The target is a neutral zinc metallopeptidase from Alphaproteobacteria.

Target sequence: MARKIANAPSTAEMEAMARTALDRLPGRFTAQMGEIVLLVEEWPDKALLEGFGIENPLGLTGVYEGLPLTERSIEHSGTMPDRIRLFRRPILDEWAERGNETLEHLVAHVVIHEVGHHFGLSDEDMHALEDMAG

Starting minibinder sequence: MEIEVLEITEDERYVAAYDPETDKRYGLYMRKDENGEWVPLPNYGPEKRRIIRIAQRELERRAR

Nothing here has been measured in a laboratory: all structures and effects on binding are computed predictions.

## Variant 1: Y14F/A16Q

On the binder's second strand, Y14 hydrogen-bonds to target D93 and rests against D93 and A96, while binder A16 grazes target A96. Would Y14F/A16Q be predicted to bind more weakly than the starting design, or more strongly?

Result: Much more strongly, most likely, and it becomes the incumbent, the best design so far. F14 gives up the hydrogen bond but adds target L92 to its packing, and Q16 settles against target A96. Binder I8 eases away from target R89. Fuller coverage of this target helix may explain the gain, though neither mutation is tested alone.

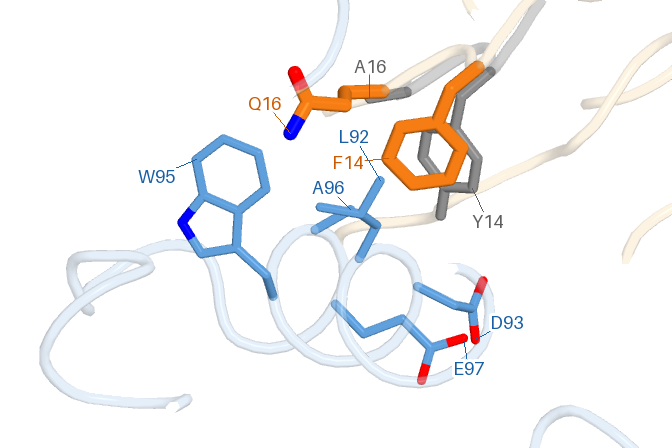
Y14F/A16Q beside target L92, D93 and A96, with old side chains gray, new ones orange and target residues blue. Each close-up shows one of several predicted models, with close polar atoms joined by dashes; the text follows the consensus of the predictions, so the two can differ.

## Variant 2: L6K/Q16R

Binder L6, on the first strand, lies along target A6, N7 and A8, and binder Q16 meets target A96. Is L6K/Q16R expected to bind less or more avidly than the incumbent?

Result: Far less avidly, by prediction. No reliable binding pose emerges, so the new contacts are unknown. Both mutations bring long, positively charged side chains to small, uncharged target residues, a plausible mismatch at either site.

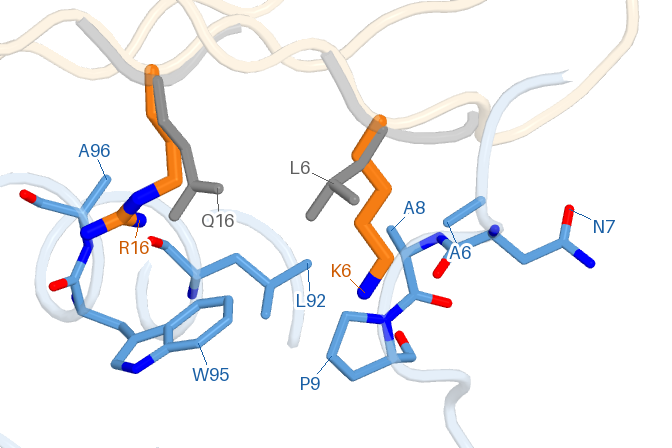
L6K/Q16R laid onto the incumbent's pose, near target A6, N7, A8 and A96.

## Variant 3: E12F/R64M

Binder E12, on the second strand, forms a salt bridge with target R89; the binder's terminal R64 has no steady partner. How would you categorise E12F/R64M: affinity-enhancing, affinity-reducing or affinity-neutral?

Result: Strongly affinity-reducing in the prediction, and the binder cannot be placed with confidence. Phenylalanine has no negative charge to offer target R89, making the lost salt bridge the likelier cause.

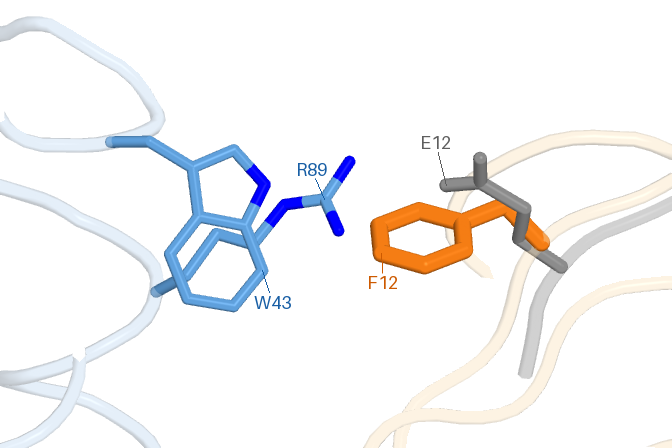
E12F laid onto the incumbent's pose, beside target W43 and R89.

## Variant 4: I8W/Y29H

Binder I8, on the first strand, brushes target A8, R88, R89 and L92. Binder Y29, on the third, nestles against target W43, L58 and R89 and hydrogen-bonds to the R89 backbone. True or false: I8W/Y29H is predicted to bind less tightly than the incumbent?

Result: True, by a wide predicted margin, and the pose is uncertain. Tryptophan may be too bulky for position 8, and the smaller, more polar histidine may cover the target's hydrophobic patch poorly. Either could be responsible.

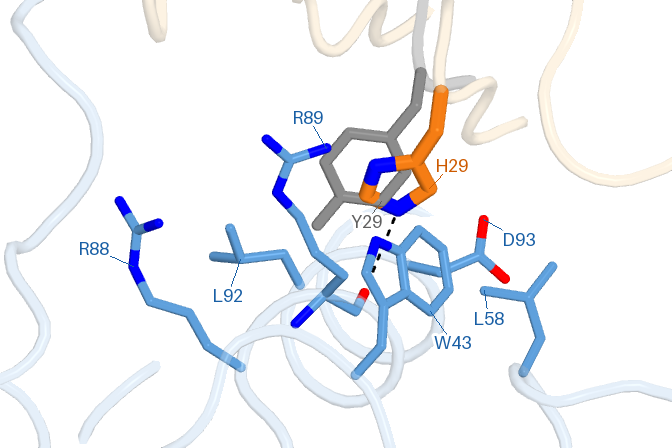
Y29H among target W43, L58 and R89.

## Variant 5: Y29E/A63S

Binder Y29 holds its ring against target W43, L58 and R89, whereas A63, in the binder's helix, makes no lasting contact. For binding, is Y29E/A63S an upgrade or a downgrade?

Result: A large predicted downgrade. E29 still meets target W43 and R89, even forming a salt bridge with the latter, but loses L58 and the backbone hydrogen bond. S63 stays unengaged. Binder I8 gains packing with target R89, while binder V5 leaves target I5. An added charge pair apparently cannot replace an aromatic ring on this partly hydrophobic surface.

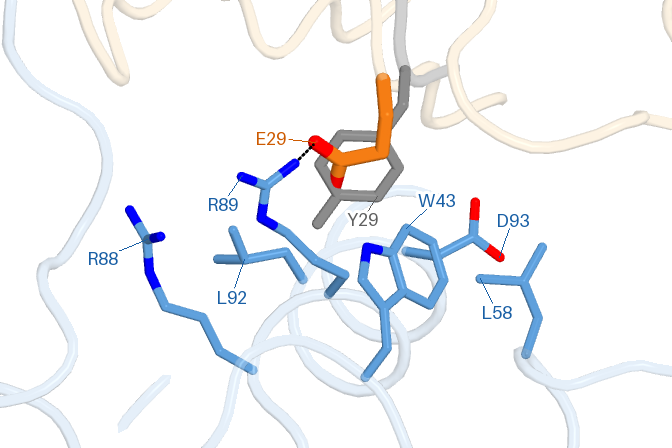
Y29E with target W43, L58 and R89.

## Variant 6: E4T/I8Q

On the binder's first strand, E4 has no steady partner in the incumbent, and I8 lightly contacts target A8, R88, R89 and L92. Is E4T/I8Q expected to keep, gain or lose binding?

Result: It is expected to lose binding. Neither new residue holds a contact. Binder E7 gains packing with target A8 and a salt bridge to R88, and binder Q16 hydrogen-bonds to the target A96 backbone. However, binder V5 and L6 lose packing with target I5, A6 and A8, which may outweigh those additions.

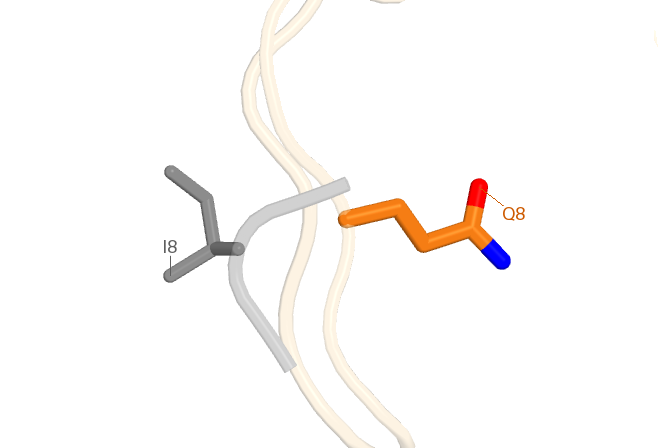
I8Q with the old binder laid onto the new pose and no target residue close enough to draw.

## Variant 7: E7V/R13Y

Binder E7 makes backbone-to-backbone hydrogen bonds with target A6 and A8, and binder R13, on the second strand, leans on target I5. Would E7V/R13Y bind more weakly than the incumbent, or more strongly?

Result: More weakly, the prediction says. V7 keeps the backbone bonds and reaches target I5, which Y13 now only skims. This exchange of contacts does not clearly explain the decline.

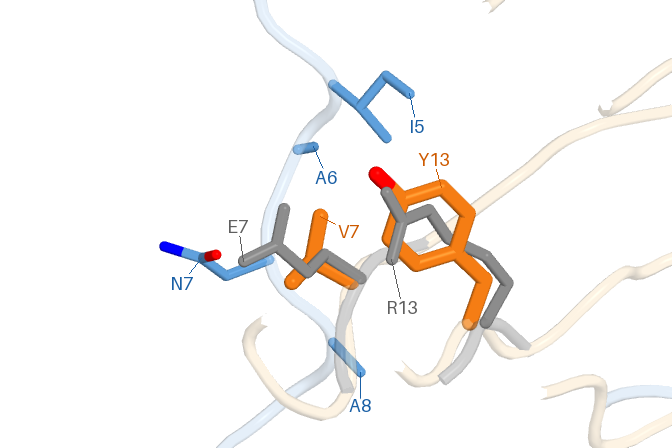
E7V/R13Y alongside target I5, A6, N7 and A8.

## Variant 8: R25N/L41Q

Binder R25, on the third strand, lies against target E97 and G99. L41, in a binder loop, just reaches target W43 and R89. Does R25N/L41Q bind less or more avidly than the incumbent?

Result: More avidly, as modelled, and it becomes the incumbent. N25 keeps the same partners, Q41 has no steady contact, and neighbouring binder P42 gains packing with target W43. The loop may sit better, though the two mutations cannot be credited separately.

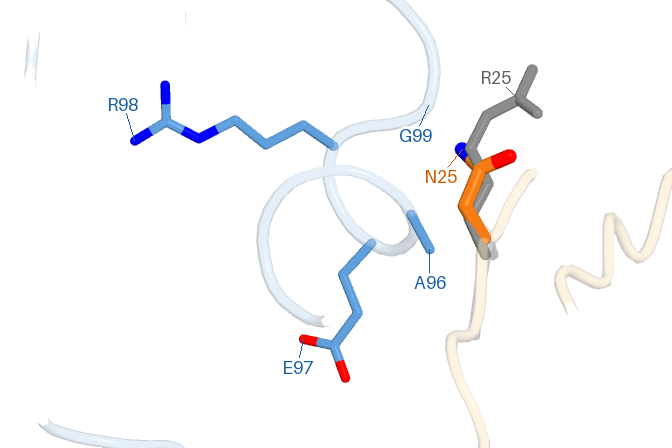
R25N near target E97, R98 and G99.

## Variant 9: I8Q

Binder I8 still makes only glancing contact with target A8, R88, R89 and L92. Is I8Q alone affinity-enhancing, affinity-reducing or affinity-neutral?

Result: Sharply affinity-reducing, by prediction. Q8 finds no stable partner and the pose shifts. Binder L6 loses packing with target A6 and A8, and the backbone bond to A8 passes from binder E7 to L6. E7 instead rests against target A8 and pairs with R88. Isoleucine's hydrophobic bulk seems to keep the strand aligned, so even a light contact can matter.

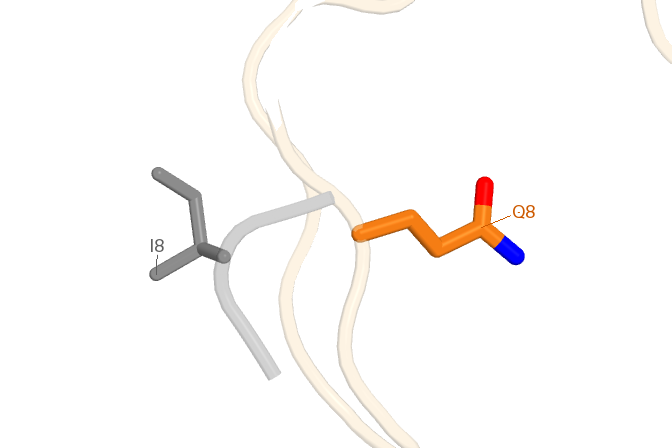
I8Q with the old binder laid onto the new pose, where no target residue is near enough to show.

## Variant 10: E4L/E12M

Binder E4 has no regular target contact, while binder E12 pairs with target R89. True or false: E4L/E12M binds less tightly than the incumbent?

Result: True; predicted binding is far weaker, with no dependable pose. Both variants that replace E12 fare badly, which points to its salt bridge, although each carries a second mutation.

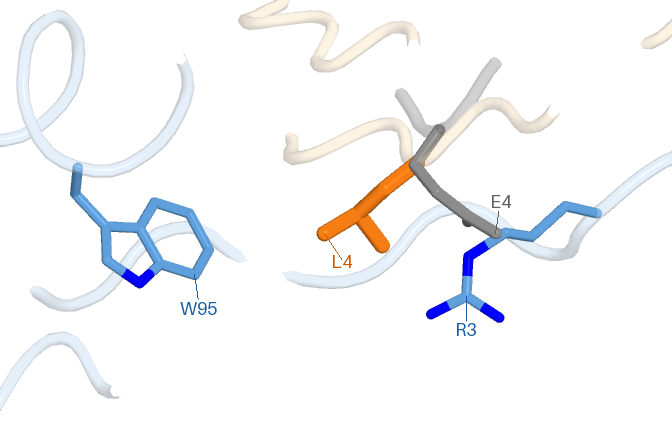
E4L with target R3 and W95.

## Variant 11: I8V/F14I

Binder I8 sits at the edge of target A8, R88, R89 and L92, and binder F14 covers target L92, D93 and A96. Is I8V/F14I an upgrade or a downgrade for binding?

Result: A steep computed downgrade, leaving the pose unresolved. Both side chains stay hydrophobic but shrink, suggesting that size and shape matter around target L92. The blame cannot be divided between them.

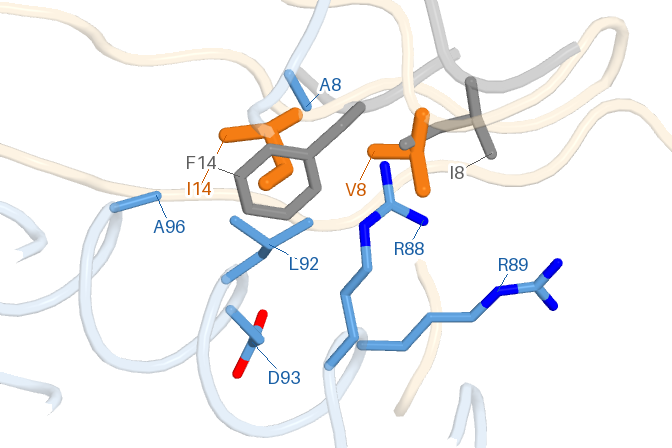
I8V/F14I near target A8, R89, L92, D93 and A96.

## Variant 12: P42L

P42, in a binder loop, rests on target W43 and L58. Would you expect P42L to keep, gain or lose binding?

Result: It is predicted to gain binding, and it becomes the incumbent. L42 touches the same target residues, so the gain involves no new partner. A larger, more flexible hydrophobic side chain may fit them more closely, or removing proline may let the loop relax.

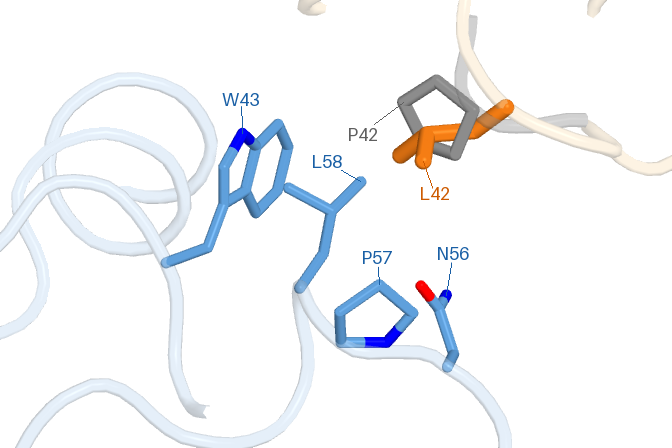
P42L beside target W43, P57 and L58.

## Variant 13: R13Y/N25Y

Binder R13 contacts target I5, and binder N25 contacts target E97 and G99. Would R13Y/N25Y bind more weakly than the incumbent, or more strongly?

Result: More weakly, according to the prediction. Y13 retains target I5, while Y25 adds packing with target R98 and a hydrogen bond to N100. The backbone of binder G27 also bonds to target E97. These contacts do not explain the loss, though R13Y has now appeared in two variants predicted to be weaker.

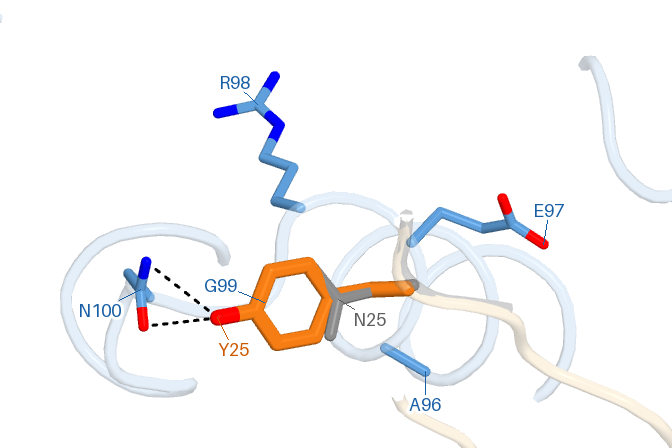
N25Y alongside target E97, R98, G99 and N100.

## Variant 14: G27P/A63R

Binder G27, on the third strand, faintly touches target D93, A96 and E97; binder A63 has no steady partner. Should G27P/A63R bind less or more avidly than the incumbent?

Result: Much less avidly, as computed, and without a trustworthy pose. Proline lacks a backbone amide hydrogen and restricts backbone angles, so it may distort the strand or crowd the target helix. A contribution from A63R cannot be excluded.

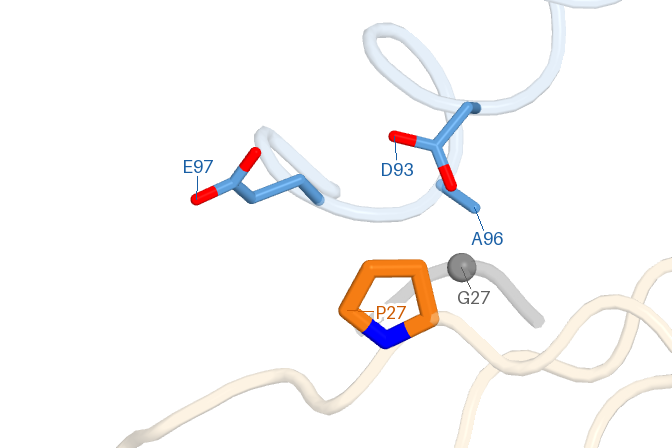
G27P facing target D93, A96 and E97.

## Variant 15: E7Q/R61W

Binder E7 holds target A6 and A8 through its backbone, and R61, in the binder's helix, has no persistent contact. Would you call E7Q/R61W affinity-enhancing, affinity-reducing or affinity-neutral?

Result: Affinity-neutral in the prediction, so the incumbent stays. Q7 preserves the backbone bonds, and W61 remains unengaged. Main-chain pairing apparently does not need a negative charge at position 7.

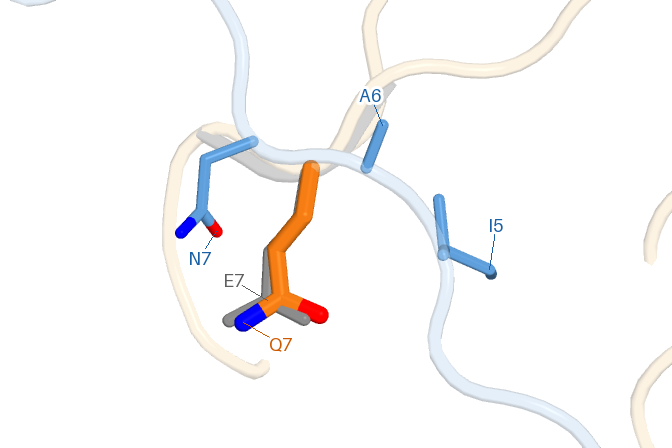
E7Q next to target I5, A6 and N7.

## Variant 16: R13L/Y29F

Binder R13 leans on target I5. Binder Y29 meets target W43, L58 and R89 and hydrogen-bonds to the R89 backbone. True or false: R13L/Y29F binds less tightly than the incumbent?

Result: False; predicted binding is roughly equal, and the incumbent is retained. L13 only grazes target I5. F29 loses the hydrogen bond but keeps its packing and adds target L92. Binder Q41 gains a hydrogen bond to target R89, and binder K48 a salt bridge to target D93. The ring probably matters more than its hydroxyl, though the new contacts may mask a cost.

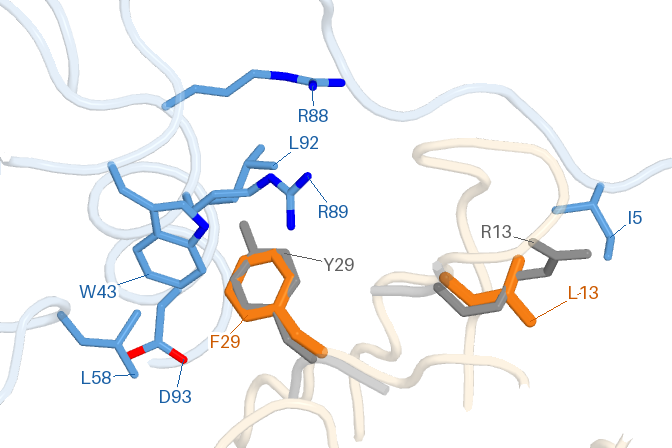
R13L/Y29F with target I5, W43, L58, R89 and L92.

## Variant 17: R62V

R62, in the binder's helix, scarcely reaches target I5. For binding, is R62V an upgrade or a downgrade?

Result: Neither; it is a predicted sideways move and is not carried forward. V62 touches target I5 just as lightly, suggesting that this side chain contributes little.

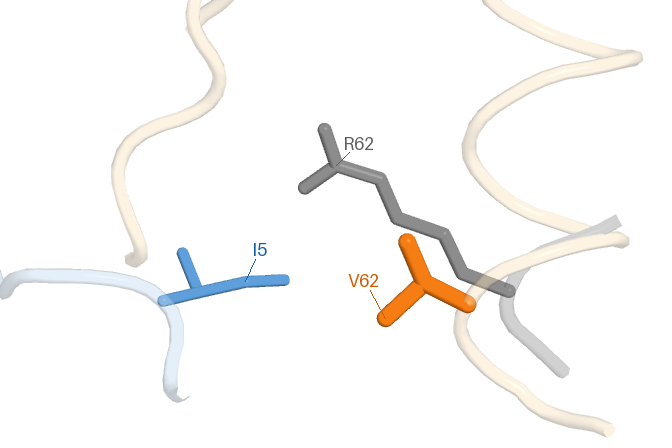
R62V near target I5.

## Variant 18: Y44V

Y44, in a binder loop, skims target L58. Is Y44V expected to keep, gain or lose binding?

Result: It is expected to keep it, and the incumbent stands. V44 makes no steady contact, and binder K48 loses its salt bridge to target E97. Neither that bridge nor the ring at position 44 appears essential.

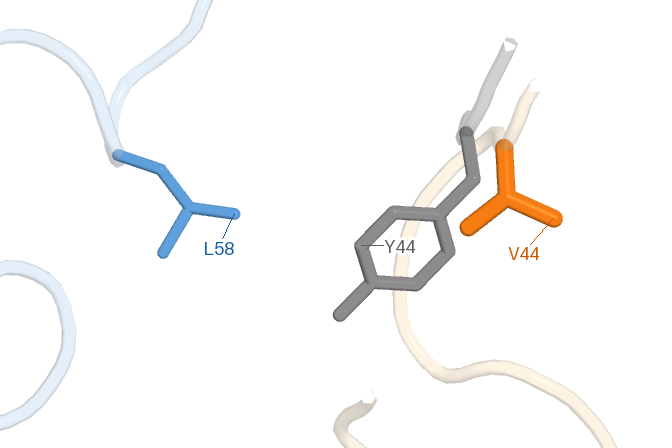
Y44V near target L58.

## The best design

The overall best carries Y14F/A16Q/R25N/L41Q/P42L, from variants 1, 8 and 12. It is predicted to bind far better than the starting design, with a confidently modelled interface.

Final sequence: MEIEVLEITEDERFVQAYDPETDKNYGLYMRKDENGEWVPQLNYGPEKRRIIRIAQRELERRAR

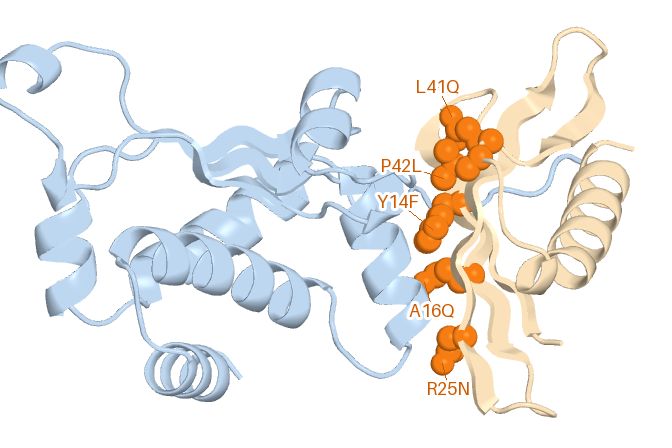
The whole final complex, with the target pale blue, the binder pale orange and side chains that differ from the start as orange spheres.

## What this target wants from a binder

The predictions favor a first strand that pairs with the backbone of target A6 and A8 through binder position 7, where glutamate or glutamine serves. Hydrophobic binder V5, L6 and I8 flank this pairing, and I8 matters despite its light contacts.

Against target L92, D93 and A96, they favor binder F14 together with Q16, while an acidic residue at binder position 12 answers target R89. Target W43 and L58 suit tyrosine or phenylalanine at binder position 29 and leucine over proline at 42. Binder N25, beside target E97 and G99, is favored in combination with Q41. Binder positions 44, 61 and 62 tolerate the replacements tried.

The clearest thing to avoid in the binder is glutamine at position 8. Paired mutations also caution against positive charges at 6 and 16, losing the acid at 12, shrinking 8 and 14, tyrosine at 13, proline at 27, and histidine or glutamate at 29. Extra hydrogen bonds or salt bridges do not guarantee better predicted binding, particularly when they come at the expense of hydrophobic packing.